Researcher: What surface does the binder cover on this target, an integral membrane protein from an uncultured Candidatus Thioglobus species?

Modeller: A patch of loops, strands and helices, rich in aromatic side chains, with some charged ones among them. Every structure and binding effect we discuss is computed, not measured.

Researcher: The target sequence is: MGFAFLQERRAINAGTELAVSRGHQVDKIEVKPGFGNLLLWKSIYEFDGKFYVDGIRAGMSVNIYPGTSIAKLNPADDFPWLDANTQQAKDIVRFTKFAKGFVALHPDNPNIVIDMRYSLVPNQIQPMWMIEVDQTKNKTEHIKYSHKRKNTESNYALFWRMLKGDR

The starting minibinder, 87 residues long, is: PSEEEKKLYLKFLKKLGLSDIEVTLGLRMTIKDLKEMGFSDEEIIAEYRGLFKVIIKESGNDDEEENKAFFKVAMKEVKKILKELNQ

Backbone model:
Amino acid sequence: MGFAFLQERRAINAGTELAVSRGHQVDKIEVKPGFGNLLLWKSIYEFDGKFYVDGIRAGMSVNIYPGTSIAKLNPADDFPWLDANTQQAKDIVRFTKFAKGFVALHPDNPNIVIDMRYSLVPNQIQPMWMIEVDQTKNKTEHIKYSHKRKNTESNYALFWRMLKGDR
Amino acid sequence: PSEEEKKLYLKFLKKLGLSDIEVTLGLRMTIKDLKEMGFSDEEIIAEYRGLFKVIIKESGNDDEEENKAFFKVAMKEVKKILKELNQ
Repeated sequence: MGFAFLQERRAINAGTELAVSRGHQVDKIEVKPGFGNLLLWKSIYEFDGKFYVDGIRAGMSVNIYPGTSIAKLNPADDFPWLDANTQQAKDIVRFTKFAKGFVALHPDNPNIVIDMRYSLVPNQIQPMWMIEVDQTKNKTEHIKYSHKRKNTESNYALFWRMLKGDR
Repeated sequence: PSEEEKKLYLKFLKKLGLSDIEVTLGLRMTIKDLKEMGFSDEEIIAEYRGLFKVIIKESGNDDEEENKAFFKVAMKEVKKILKELNQ
């Protein structure tokens, strides 16, 4: 309760300070706790049309695990074939609203939109929850929701090392 | 879990620099999010089963009774949270 709020505030402050150190003005920032703990956090913020993800360990001292960036979803550019009046376009809007705007194209599949807020390894883009857009569908057909469990032994080991505070 | 199992669980967590409150609250927050994303109870259980096994392996902890207690208590906590969320 109070401890969870404290750890969240510590993670937000660290993520904000990291963005400032990069010369970025933060439009939006969100933090998510690691799986099963309040120590290791995923930070995601928006700056200049991109999302930046980083890992933050809010232990006795704060450790930063710098991550990567990806372009924010722009449906007009990313799905130029998709008419706004289609069910799939409406589904993308709904998914975006649920994800608080933190959506991007999957780095390996331009037909998949991912929720950027969740990954096992916090400083990486590891899609867990996503929707698939299909150009062959008619105007009344929905996108396909999926959630992928593609965490490898090496990803679990990375998560563990960050949780411990190792580099 | 028995009182002995709880003691071993806490001892394992202490070696990792974790408290039971950190784990329980972290589990609640992440499991709730996974449920909202449409993960089934079985998918969530499988995810944490894998995670806890890797945590034991990477911990390097040689105390097999502590490792067993950690796994048992942590998995029971996942299932307890799922049961509470389904109410």

Every change is to the binder, and each variant is compared with the parent, the best design so far. Would one anticipate the variant with L34A, G38A and E58A to bind less well than the start?

Modeller: Yes, weaker binding is anticipated. These changes span helix 2, the following loop and helix 3, but neither design has a reliable pose, so contacts cannot explain the loss.

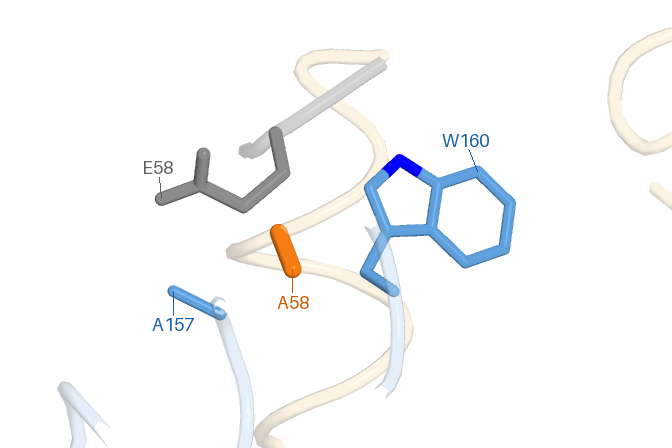
E58A near target A157 and W160, with the old side chain gray, the new one orange and target residues blue. In every panel, a dashed line is a polar contact in that particular model; only those that persist from model to model count as bonds in the text.

Researcher: Does the variant with only E58V lose affinity?

Modeller: Yes, predicted affinity is lost. The pose is still uncertain, though valine's poor fit to helices may play a part.

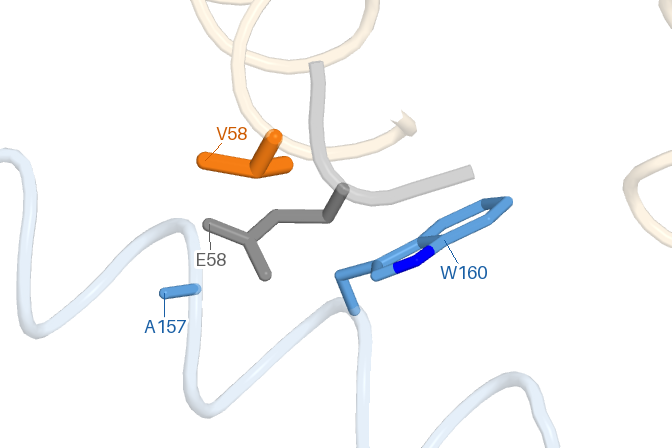
E58V with target A157 and W160.

Researcher: Gain, loss or no change from L18I in a loop, M29A in helix 2 and R49K in helix 3?

Modeller: A predicted loss. There are no trustworthy contacts to interpret, and the three effects cannot be separated.

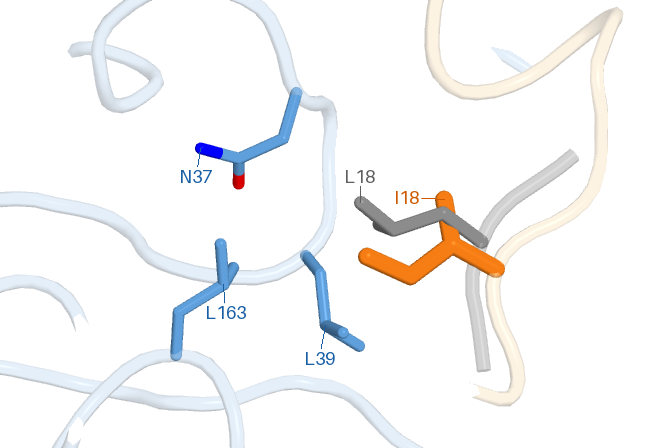
L18I with target N37, L39 and L163.

Researcher: Tell me what reversing a charge with R49E does to affinity.

Modeller: It raises predicted affinity greatly, and this variant becomes the parent. The binder now has a well-defined pose, although its E49 makes no lasting contact with the target. The benefit may be indirect, perhaps a better charge balance in the binder or less repulsion from the target's basic K148, R149 and K150.

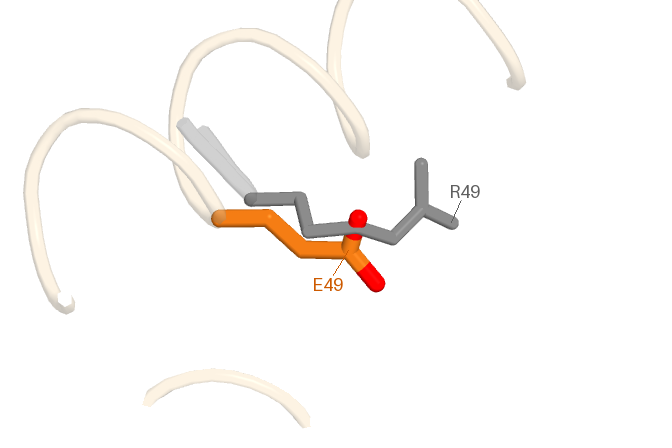
R49E, with no target residue close enough to draw.

Researcher: In helix 3, E47 lies against target K150 and hydrogen-bonds to N151 and Y156. Binder L51 meets target Y156 and F159, and I55 meets target W160. Would one anticipate weaker binding with E47I, L51F and I55V?

Modeller: Yes, much weaker binding is anticipated, and the pose becomes uncertain. Isoleucine cannot make glutamate's side-chain hydrogen bonds, and the other changes resize hydrophobic contacts. Any of them could be responsible.

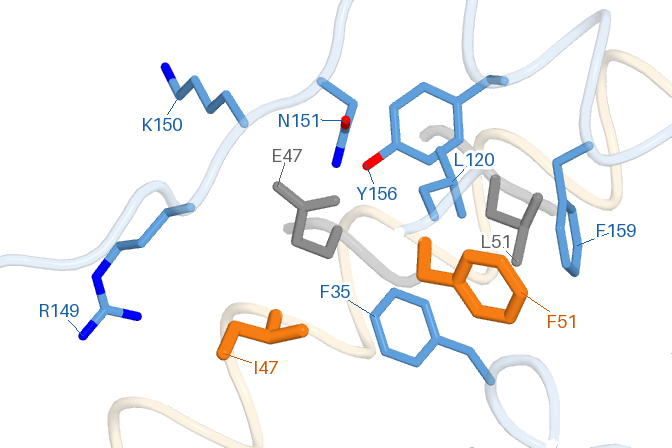
L51F and E47I with target residues including F35, K150, N151, Y156 and F159.

Researcher: Does I55W alone, enlarging that neighbour of target W160, lose affinity?

Modeller: Yes, computed affinity is lost. The binder shifts, and W55 lies against target F3, L6 and Q7, hydrogen-bonding to Q7. Binder T30 loses its bond to the target G36 backbone, while L34 and F39 leave target F35 and K148, respectively. Tryptophan is probably too large for the original arrangement.

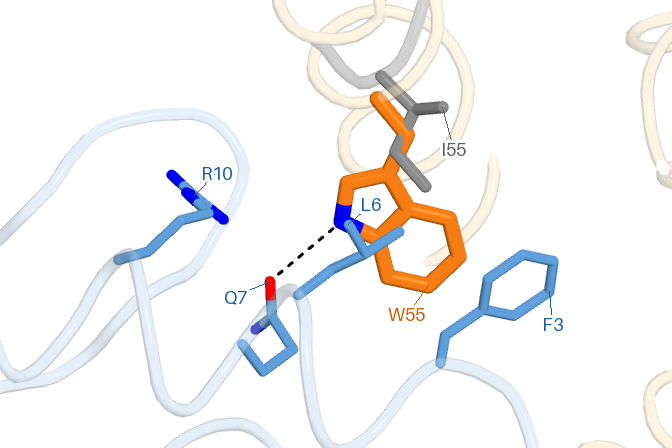
I55W with target F3, L6, Q7 and R10, the old binder laid onto the new pose.

Researcher: M37 in helix 2 rests on target Y118 and W129. Gain, loss or no change from M37I?

Modeller: A large predicted loss, with no dependable pose. This particular parent may rely on methionine's flexibility to settle against those rings.

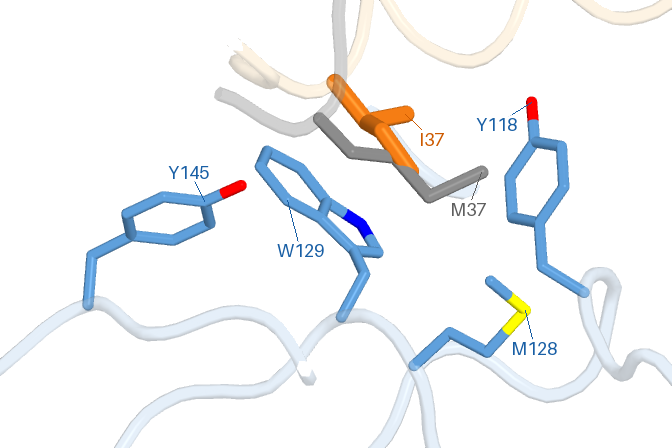
M37I with target Y118, M128, W129 and Y145.

Researcher: Binder V23 grazes target G36, and E58 lies against target A157 and W160. Tell me what V23I and E58Y do to affinity, along with M37R at that aromatic contact.

Modeller: They lower predicted affinity sharply, and the binder cannot be placed reliably. Charge at position 37 or bulk at the other two could be the cause.

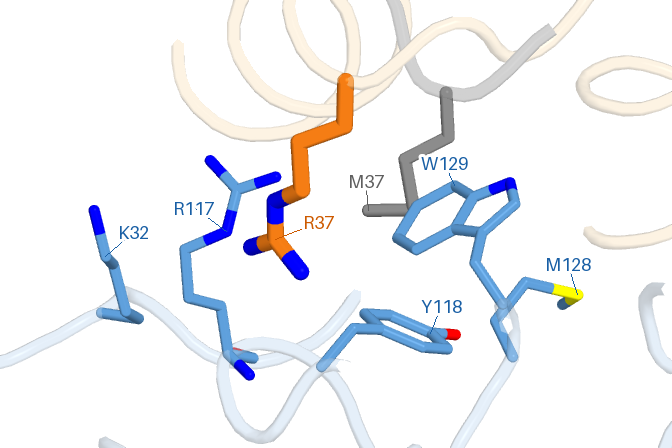
M37R with target K32, R117, Y118, M128 and W129.

Researcher: L16 in helix 1 touches target W160. Would one anticipate L16M to bind less well than the parent?

Modeller: No, one would anticipate much better binding, and L16M is carried forward. M16 still touches target W160, while binder L18 loses contact with target L39. Its shape may suit the ring better than leucine's, but the contacts do not explain so large a gain.

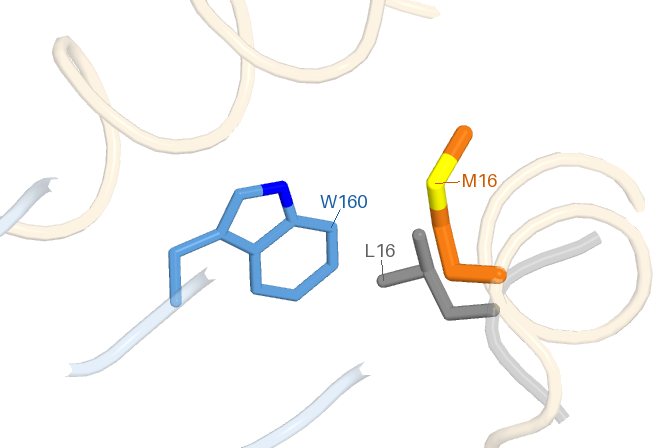
L16M with target W160.

Researcher: Does V23L, where helix 2 brushes target G36, lose affinity?

Modeller: Yes, much of the modelled affinity is lost, along with a clear pose. Both variants that enlarge this valine fare badly, suggesting little room beside the target loop, although V23I comes with other changes.

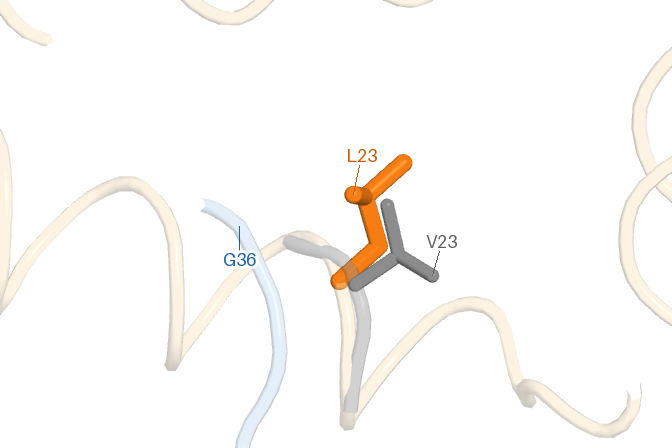
V23L with target G36.

Researcher: Back at the helix 1 contact with target W160, gain, loss or no change from M16I?

Modeller: Essentially no predicted change, so the parent keeps methionine. I16 also meets target W160, and binder L18 regains target L39. Either hydrophobic side chain seems able to cover the ring.

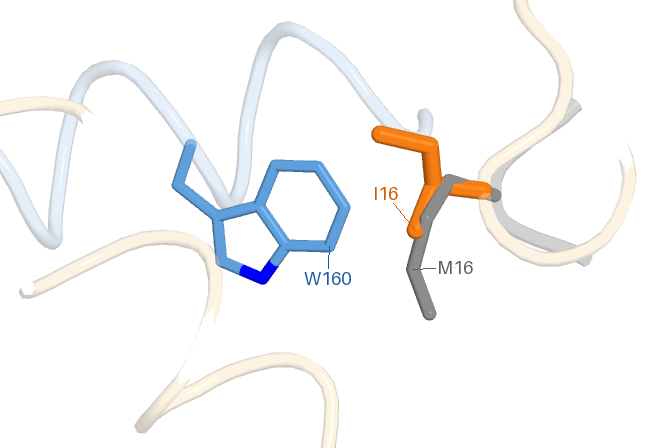
M16I with target W160.

Researcher: The binder's loop residue F39 leans on target H147 and K148. Tell me what F39L does to affinity.

Modeller: It lowers computed affinity greatly and leaves the pose unresolved. A flat ring probably covers the histidine and the lysine's carbon chain in a way leucine cannot.

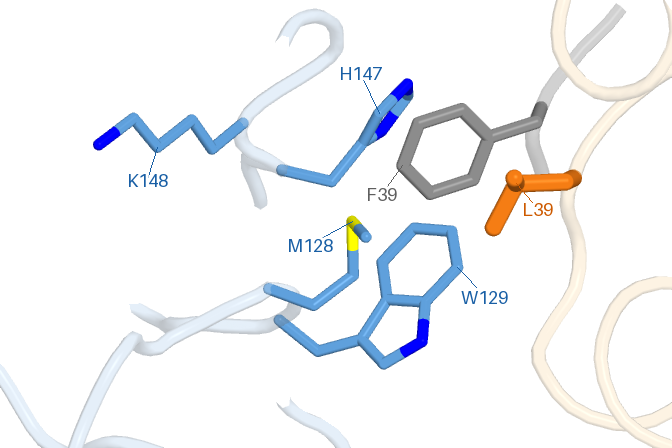
F39L with target M128, W129, H147 and K148.

Researcher: In helix 2, E22 touches target F3. T30 contacts target P33 and F35 and bonds to the G36 backbone. M37 meets target Y118 and W129, its backbone bonding to target Y145. Would one anticipate weaker binding with E22M, T30N and M37I?

Modeller: Yes, far weaker binding is anticipated. M22 spreads over target F3, L38 and L39, binder L18 reaches target L163, and D33 forms a salt bridge with target K32. N30 keeps only target F35, and I37 keeps both rings without the backbone bond. The lost hydrogen bonds may outweigh the additions, but no single change can be blamed.

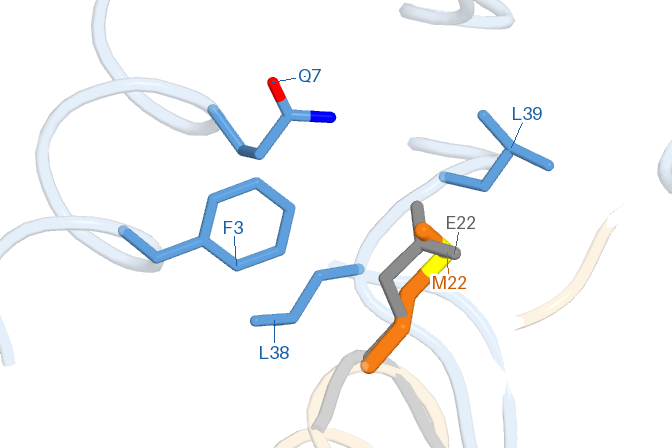
E22M with target F3, Q7, L38 and L39.

Researcher: Binder M16 sits on target W160, while D20 in helix 2 and V78 in helix 4 have no persistent target contacts. Does the variant with M16I, D20E and V78I lose affinity?

Modeller: No, it gains predicted affinity and becomes the parent. I16 stays on target W160, and E20 and I78 remain off the interface. Binder L18 regains target L39, while T30 loses its bond to target G36. Since M16I alone is about neutral, the other changes probably contribute, perhaps by stabilizing the binder's fold.

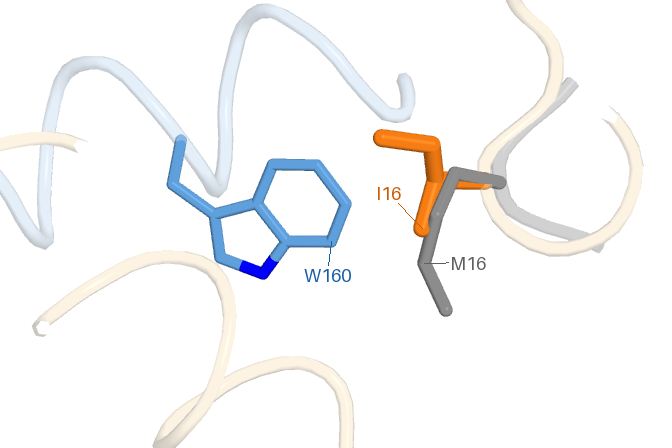
M16I with target W160.

Researcher: Binder T30 and Y48 both touch target F35, and A46 in helix 3 has no stable target partner. Gain, loss or no change from T30N, A46E and Y48F?

Modeller: A predicted gain, and all three are kept. N30 hydrogen-bonds to the backbone of target P33, G34 and G36, and both it and F48 contact target F35. E46 grazes target K150, while binder E22 and S59 pick up target L38 and W160, respectively. An amide both donates and accepts hydrogen bonds, which plausibly suits this loop. Still, T30N is never tested alone, and it lacks those bonds when combined with E22M and M37I.

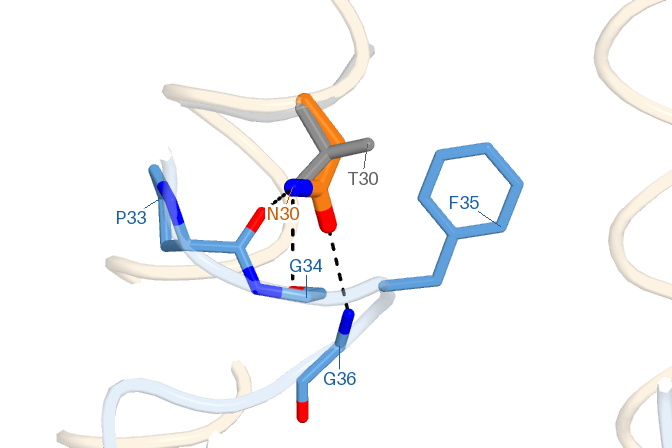
T30N with target P33, G34, F35 and G36.

Researcher: L34 in helix 2 also rests on target F35. Tell me what L34E does to affinity.

Modeller: It lowers expected affinity steeply. E34 only skims target F35 and M128, and the binder loses contacts with target L38, K148 and the N151 backbone. Binder K57 gains a salt bridge to target E153 and L18 reaches target L163, without making up the loss. Placing a charge against a hydrophobic ring is the likely cost.

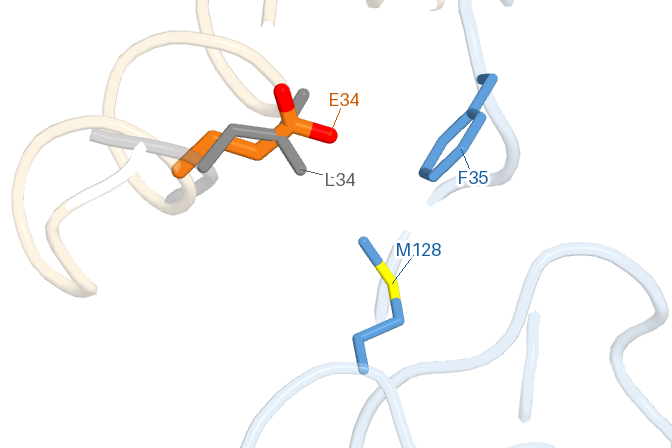
L34E with target F35 and M128.

Researcher: Binder M37 still lies on target Y118 and W129. Would one anticipate M37I to bind less well than this parent?

Modeller: No, comparable binding is anticipated, and methionine stays. I37 keeps both rings and adds a hydrogen bond from its backbone to target W129. The same change is very costly in an earlier parent, so the intervening changes may make the interface more tolerant.

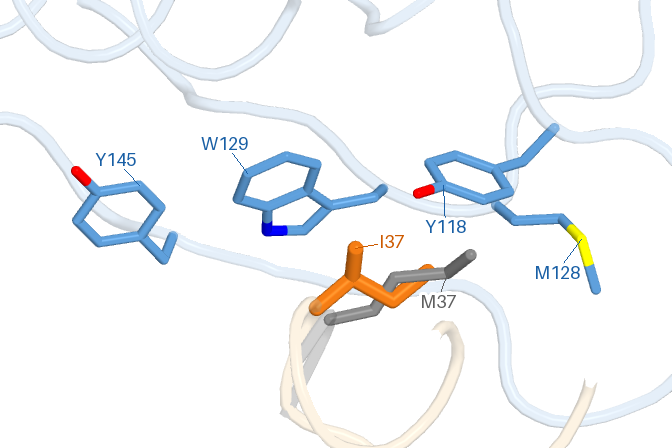
M37I with target Y118, M128, W129 and Y145.

Researcher: I21 in helix 2 has no consistent target contact. Does the I21E variant lose affinity?

Modeller: No, predicted affinity is roughly preserved, and the parent stands. E21 brushes target M1 and F3, and binder E22 gains a bond to the target L38 backbone. Position 21 seems peripheral enough to accept either chemistry.

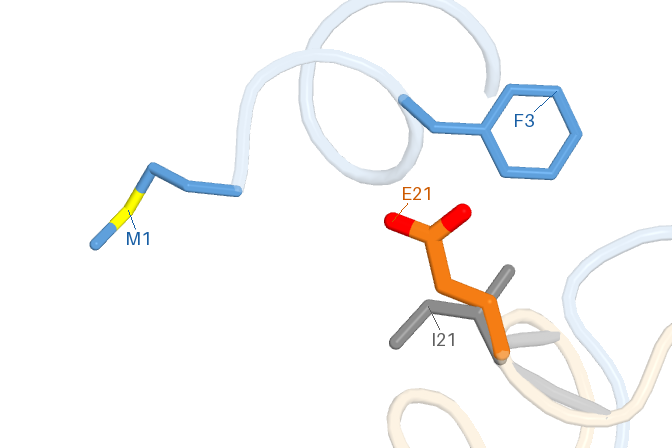
I21E with target M1 and F3.

Researcher: Which design comes out best overall?

Modeller: The one carrying L16I, D20E, T30N, A46E, Y48F, R49E and V78I. It has a confidently modelled interface and is predicted to bind far better than the start. Its sequence is: PSEEEKKLYLKFLKKIGLSEIEVTLGLRMNIKDLKEMGFSDEEIIEEFEGLFKVIIKESGNDDEEENKAFFKVAMKEIKKILKELNQ

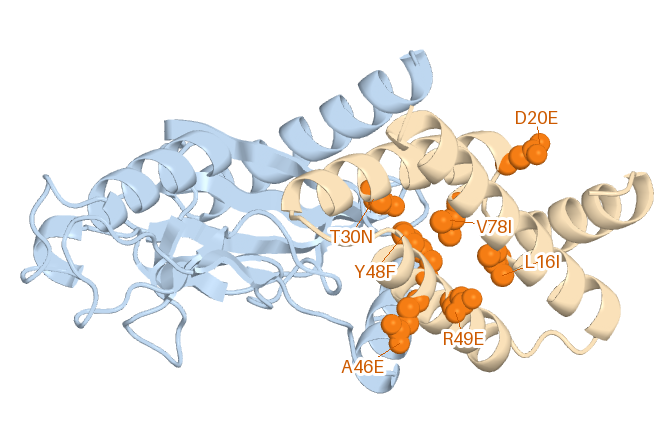
The final complex, with the target pale blue, the binder pale orange and side chains that differ from the start as orange spheres.

Researcher: What does this target want from a binder?

Modeller: The predictions favor hydrophobic cover for its aromatic rings. Binder L34, F48 and L51 gather around target F35, with L51 also reaching target Y156 and F159. Isoleucine or methionine at position 16 joins I55 on target W160. Methionine is the safer choice at 37, against target Y118 and W129, and phenylalanine at 39 suits target H147 and K148.

They also favor polar partners around that core: asparagine at 30 for the backbone of the target's P33 to G36 loop, glutamate at 47 for target N151 and Y156, and acidic D33 and E43 for target K32 and R149, though none of these is tested alone. Glutamate is strongly preferred to arginine at 49, despite making no lasting contact.

The predictions argue against extra bulk at 23, tryptophan at 55, a negative charge at 34 and leucine at 39. Every variant replacing binder E58 also fares worse, so they favor leaving it in place.